A phenylalanine on one helix of the target, with a methionine and an isoleucine a turn further along, is the landmark of this binding site. The target is a ribosomal protein L7Ae family protein from Paenibacillaceae, possibly just one domain of it, and the binder is a 117-residue nanobody. The structures and effects on binding described here were all computed, so they are plausible estimates rather than measurements.

Target sequence: MVTGDEIVLKAIRSSEAKLVILAGDASDNTLKKFRDKCGSYKIPLVIGFDRESLGTSVGKPERVVLAVTDQGFAEMISKKMETMSEVEYIE

Starting nanobody: QVQLQESGGGLVQPGGSLRLSCAASGSISSILFMGWYRQAPGKQREPVAISFIGIFTDYAEPVKGRFTISRDNAQNKVYLQMNSLKPEDTAVYYCWLENDDSTPGSWGQGTQVTVSS

Residues are numbered sequentially along each chain, without an antibody numbering scheme. That landmark, the target's Phe73, lay against nanobody residues Tyr37, Pro47, Ile50 and Trp96. A script chose the substitutions, and each variant was built on and compared with the reference, meaning the best design up to that point.

## Variant 1: F33D

Following F33D, predicted affinity for the target decreased sharply. In CDR1, the nanobody's Phe33 had rested against the target's Val68 and Ile77, whereas the aspartate variant could not be placed reliably. Burying a carboxylate among hydrocarbon side chains is costly, which probably explains the loss.

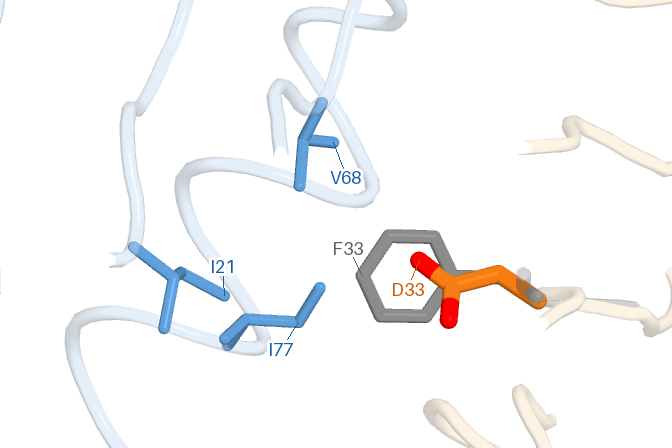
F33D laid onto the earlier pose near target Ile21, Val68 and Ile77, with the old side chain gray, the new one orange and target residues blue. Dashes in these pictures mark polar contacts in a single prediction; only those that persist from model to model count as bonds in the text.

## Variant 2: F33S + S102K

With F33S + S102K, computed affinity fell. Ser33 kept no lasting hold on the target, giving up the phenylalanine's contacts with target Val68 and Ile77. In CDR3, Ser102 had only grazed the surface, and lysine found no regular partner. The lost hydrophobic contact is the likelier cause, though the two changes were not separated.

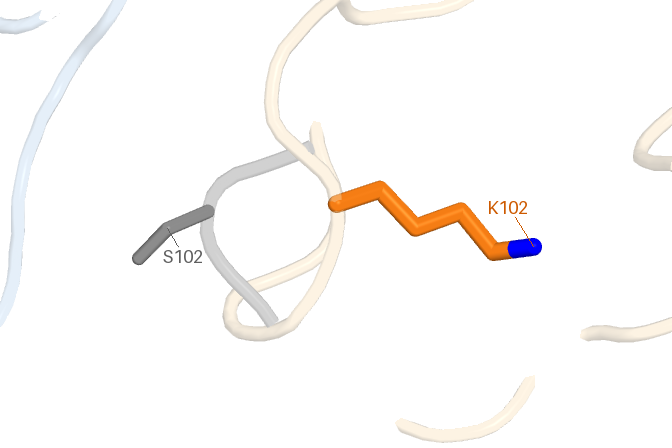
S102K, with the old binder laid onto the new pose and no target residue close enough to draw.

## Variant 3: G35Y

Modelling placed G35Y far below the reference. The nanobody's Gly35 had just brushed target Phe73, and with tyrosine there the complex had no dependable arrangement. Glycine may leave room that the target's ring needs.

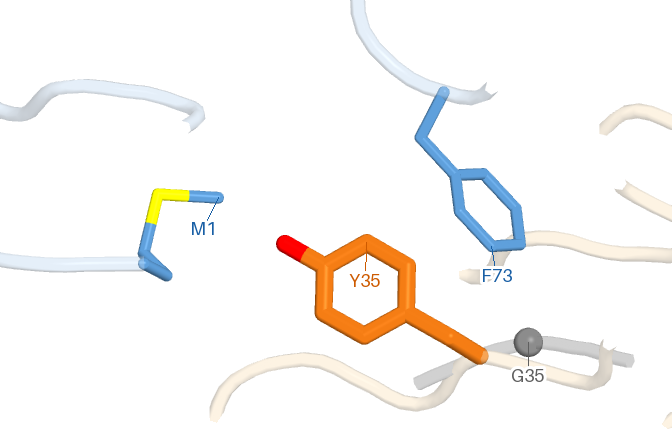
G35Y with target Met1 and Phe73.

## Variant 4: E98Y

E98Y was predicted to weaken binding. Glu98, in CDR3, had lain against target Val68 and Thr69, hydrogen bonding to both the backbone and side chain of the threonine. The variant's position on the target was uncertain, but a rigid aromatic ring seems poorly shaped to reproduce those bonds.

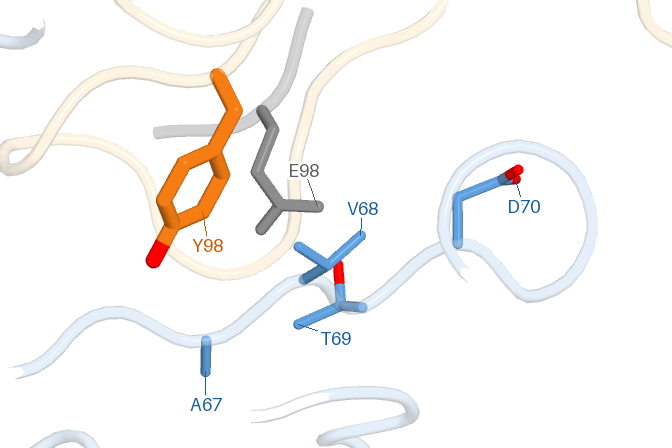
E98Y laid onto the earlier pose beside target Ala67, Val68, Thr69 and Asp70.

## Variant 5: E98K

The modelled grip of the E98K variant loosened greatly, and no trustworthy complex emerged. Lysine's charged amine can donate hydrogen bonds but cannot accept them, so it presumably could not replace glutamate at the target's Thr69.

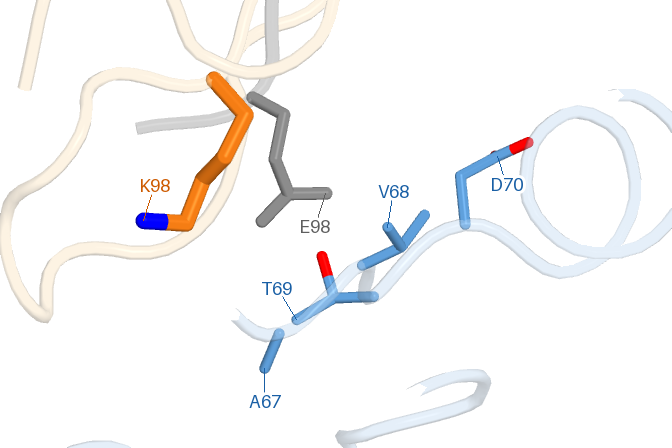
E98K laid onto the earlier pose next to target residues Ala67 through Asp70.

## Variant 6: I53P

Following I53P, predicted affinity increased. In CDR2, Ile53 had made only glancing contact with target Ser57, while Pro53 formed a backbone-to-backbone hydrogen bond with it. The neighboring Phe52 also reached target Ile77. Proline restricts the backbone and may have held the loop in a suitable shape. This variant became the reference.

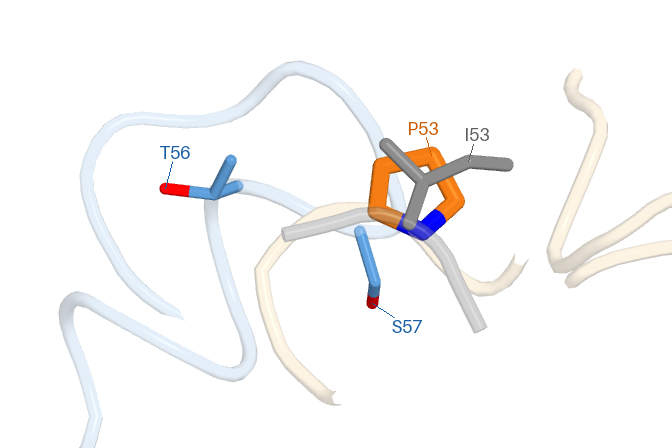
I53P beside target Thr56 and Ser57.

## Variant 7: G54K + D101E

With G54K + D101E, expected affinity fell. Lys54 leaned on target Thr56, which glycine had merely skimmed, and Glu101 lost the aspartate's faint contact with target Ile7. Other contacts were reshuffled, with the nanobody's Phe33 leaving target Phe73 and its Phe52 leaving target Ile77. CDR2 may need glycine's flexibility, but neither substitution was tested alone.

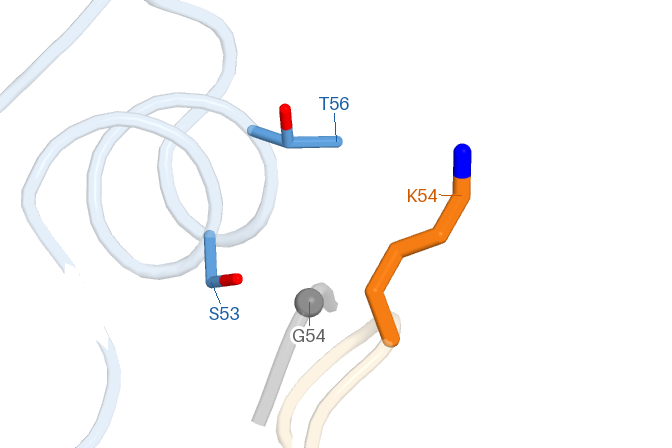
G54K near target Ser53 and Thr56.

## Variant 8: I50Y

The prediction put I50Y far below the reference. Tyr50, in CDR2, met the same target residues as isoleucine had: Phe73, Met76 and Ile77. Nearby, however, the nanobody's Pro47 lost target Gly72 and its Phe52 lost target Ile77, while new contacts formed at target Ser57 and Val58. These changes do not readily explain so large a drop, though the bulkier, more polar side chain may have fitted poorly against the helix.

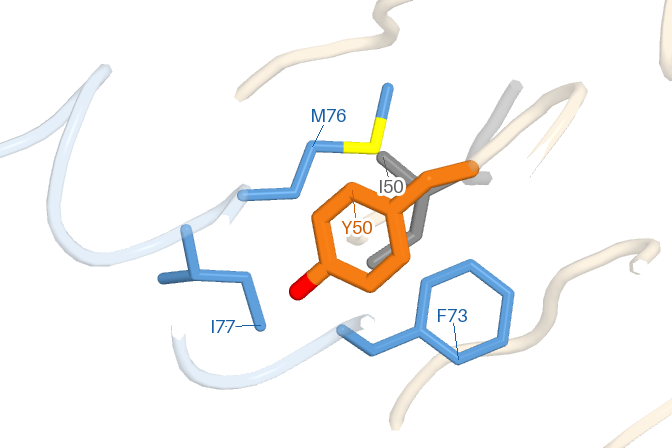
I50Y against target Phe73, Met76 and Ile77.

## Variant 9: F33T + I50W

F33T + I50W weakened predicted binding severely. The nanobody's Phe33 and Ile50 had together covered target Val68, Phe73, Met76 and Ile77, and without them no convincing binding mode was found. Threonine is probably too small and polar, and tryptophan too large, so either could have been responsible.

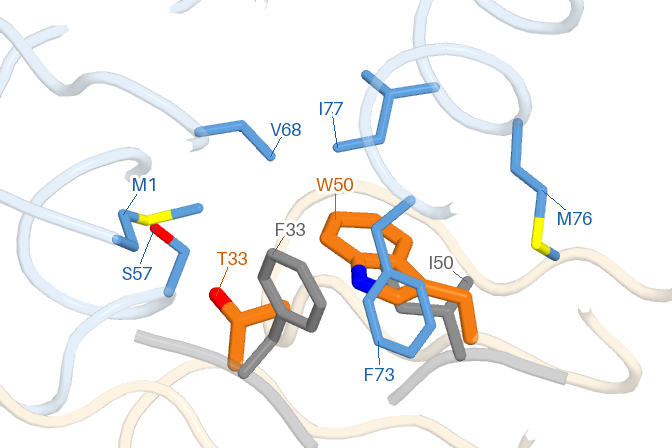
I50W and F33T with nearby target residues, including Val68, Phe73, Met76 and Ile77.

## Variant 10: F52H + D100P

The computed grip of the F52H + D100P variant loosened. Phe52 had spanned target Ile21, Ser57, Leu66 and Ile77, whereas histidine settled against target Leu54 and hydrogen bonded to its backbone. Pro100 gave up the aspartate's salt bridge and backbone hydrogen bond to target Arg63, although the nanobody's Asp101 took over the salt bridge. That compensation hints that losing hydrophobic coverage mattered more.

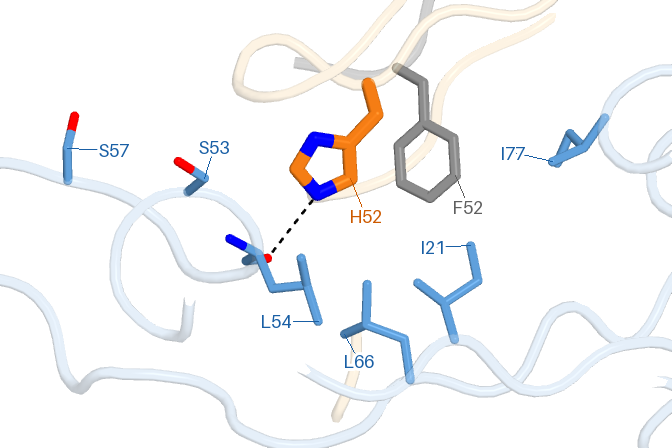
F52H among target Ile21, Leu54, Ser57, Leu66 and Ile77.

## Variant 11: S30G

Following S30G, predicted affinity was maintained. In CDR1, Ser30 had lightly touched target Val58, and glycine made no consistent contact. The nanobody's Gly105 gained a backbone hydrogen bond to target Thr69, while its Asp100 lost the salt bridge to target Arg63. The serine seemed to contribute little here, but with no gain the reference stayed unchanged.

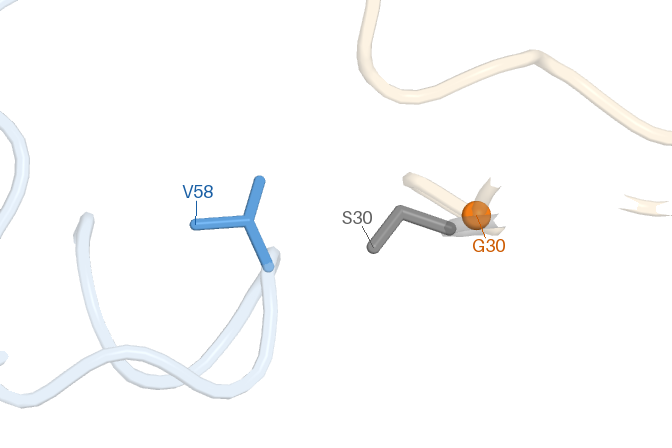
S30G beside target Val58.

## Variant 12: D58V + E98Q

With D58V + E98Q, predicted affinity rose substantially. The nanobody's Asp58, in CDR2, had scarcely reached target Met76 and Lys80, but valine nestled against both, plausibly suiting the methionine and the hydrocarbon stem of the lysine.

Gln98 kept glutamate's hydrogen bonds to target Thr69 and exchanged a bond to the backbone of target Asp70 for one to the backbone of Ala67. An amide can both donate and accept hydrogen bonds, and it avoids placing negative charge near Asp70. Either substitution, or both, could account for the gain. Both were carried forward with I53P as the new reference.

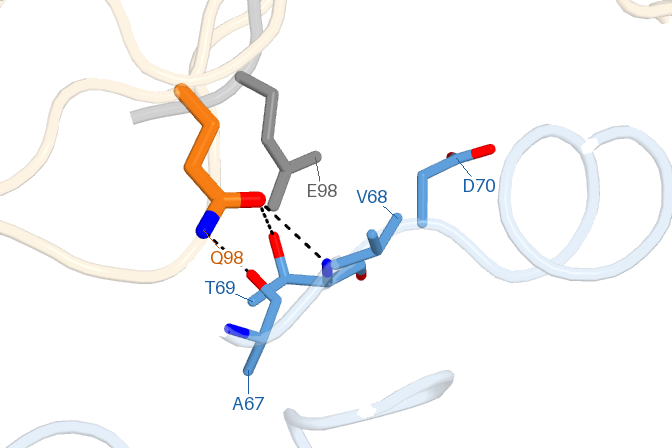
E98Q beside target Ala67, Val68, Thr69 and Asp70.

## Variant 13: F33L + P104T

Modelling placed F33L + P104T about level with the reference. Leu33 retained target Val68 but lost Ile21. In CDR3, Thr104 only grazed target Glu16, against which proline had rested, while the adjacent Thr103 picked up target Ala11. Position 33 apparently needed a sizeable hydrophobic side chain more than a ring as such. Neither substitution was kept.

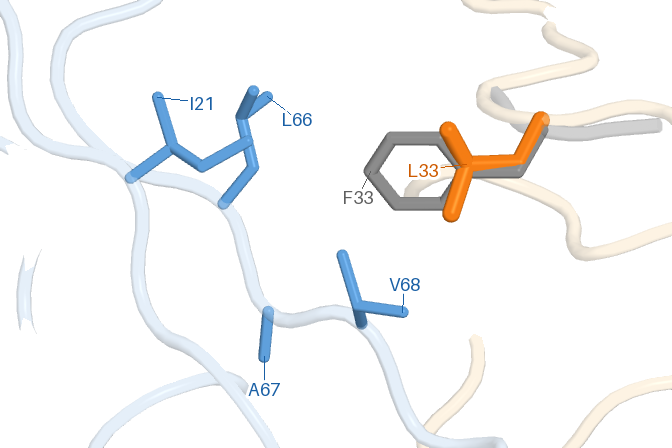
F33L near target Ile21, Leu66, Ala67 and Val68.

## Variant 14: I50R + G54T

I50R + G54T was predicted to weaken binding greatly, and the variant could not be positioned with any certainty. Arginine brought a long, charged side chain to where Ile50 had met target Phe73, Met76 and Ile77, a likely mismatch. Threonine replaced a glycine at the fringe of target Ser57 and may have added strain in CDR2.

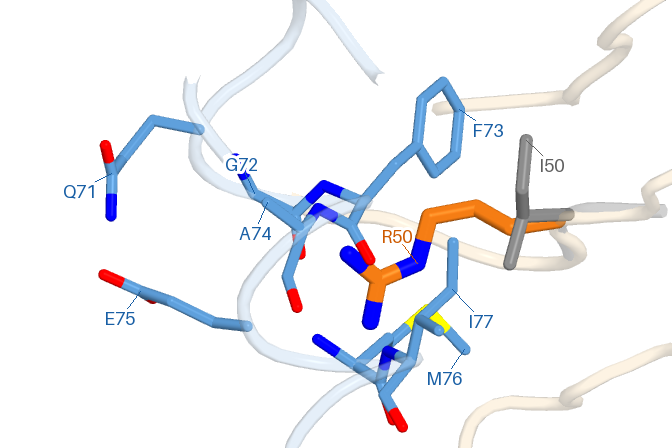
I50R laid onto the earlier pose along target residues Gln71 through Ile77.

## Variant 15: Q98K

The modelled grip of the Q98K variant loosened drastically. Glutamine's hydrogen bonds to target Ala67 and Thr69 disappeared, and lysine lay against target Met1 instead. The nanobody moved, with its Leu32 and Phe33 leaving target Leu66 and Val68. As with E98K, this suggests that the bonds from position 98 helped anchor the whole interface.

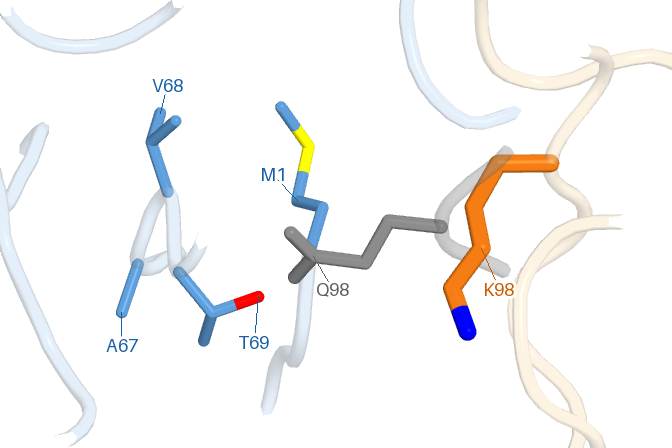
Q98K with target Met1, Ala67, Val68 and Thr69.

## Variant 16: P53L + G54V

Following P53L + G54V, computed affinity decreased. Leu53 touched target Phe49, Leu54 and Ser57 but lacked proline's backbone hydrogen bond to Ser57, and Val54 stayed at the margin. The nanobody's Phe52 regained target Ile77 while losing Leu54 and Leu66. Loop shape may have mattered more than added hydrophobic surface, with either substitution able to disturb it.

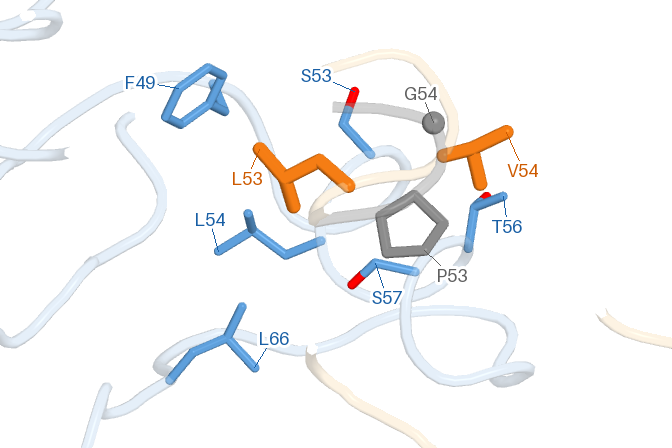
P53L and G54V near target Phe49, Leu54, Thr56 and Ser57.

## Variant 17: G35L + F56L

With G35L + F56L, expected affinity fell steeply. Leu35 pressed against target Phe73, which glycine had only brushed. In CDR2, Phe56 had bridged target Ile21, Phe49, Ile77 and Met81, but leucine kept only Met81. The nanobody settled differently, and its Leu32 and Phe33 lost target Leu66 and Val68. Crowding at position 35 would agree with G35Y, though the smaller side chain at 56 may share the blame.

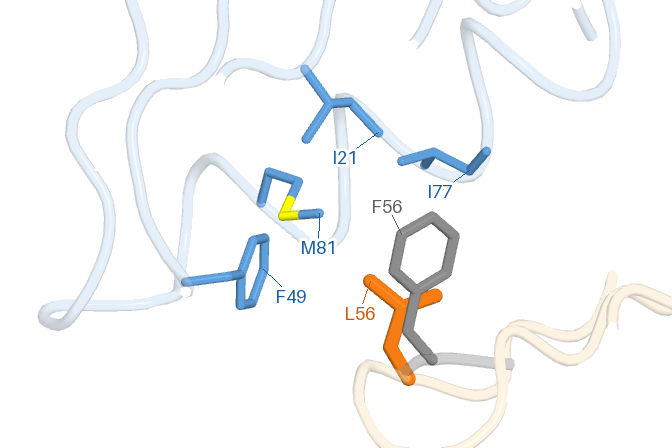
F56L with target Ile21, Phe49, Ile77 and Met81.

## Variant 18: F52I + Q98L

The prediction placed F52I + Q98L far below the reference. Phe52 had lain against target Leu54, Ser57 and Leu66, while isoleucine merely skimmed Ile21 and Ser57. Leu98, whose side chain cannot hydrogen bond, left target Ala67 and Thr69 for Met1, and the nanobody was displaced. The resemblance to Q98K points toward position 98, without clearing F52I.

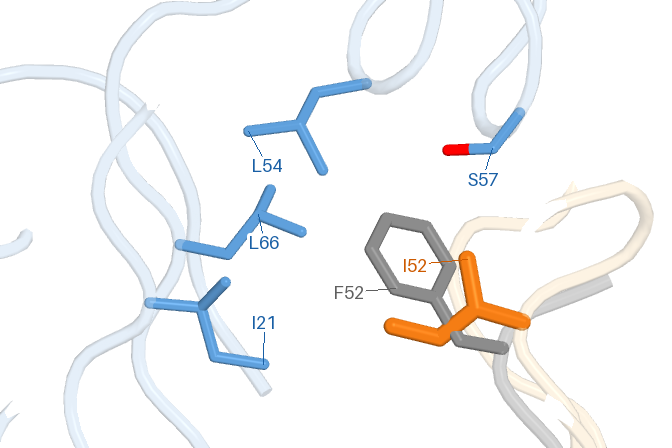
F52I near target Ile21, Leu54, Ser57 and Leu66.

## What the target wants

The best design overall was variant 12, carrying I53P + D58V + E98Q. Its predicted binding was far stronger than that of the starting nanobody, and its interface was modelled with confidence.

Final nanobody: QVQLQESGGGLVQPGGSLRLSCAASGSISSILFMGWYRQAPGKQREPVAISFPGIFTVYAEPVKGRFTISRDNAQNKVYLQMNSLKPEDTAVYYCWLQNDDSTPGSWGQGTQVTVSS

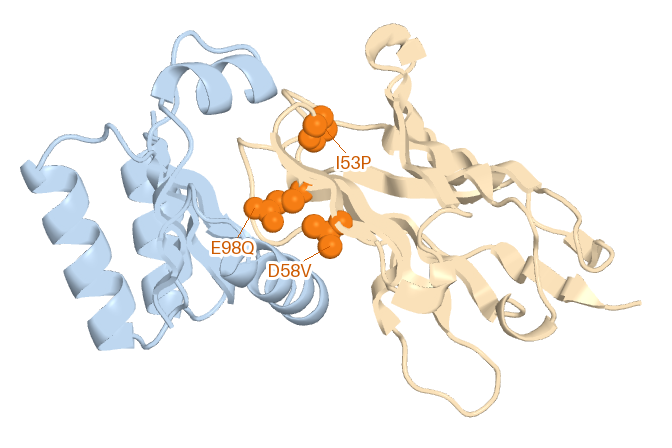
The whole final complex, with the target pale blue, the binder pale orange and the side chains that differ from the start as orange spheres.

The predictions favored hydrophobic side chains of the right size across the center of the site. On the nanobody, that meant Ile50 against target Phe73, Met76 and Ile77, with Gly35 leaving room nearby, and phenylalanine or probably leucine at 33 against target Val68. Phe52 and Phe56 covered the surface around target Leu66 and Met81, although their replacements were only tested in pairs. The nanobody's Tyr37, Pro47 and Trp96 surrounded target Phe73 but were never varied.

At the polar edge, the models favored a side chain at nanobody position 98 that could hydrogen bond with target Thr69. Glutamate served, and the best result came from glutamine together with valine at 58, facing target Met76 and Lys80. In CDR2 they favored Pro53 beside target Ser57, and every variant that replaced the adjacent Gly54 fared worse.

The predictions argued against small polar or charged residues at nanobody position 33, bulk at 35, large aromatics or arginine at 50, and tyrosine, lysine or leucine at 98.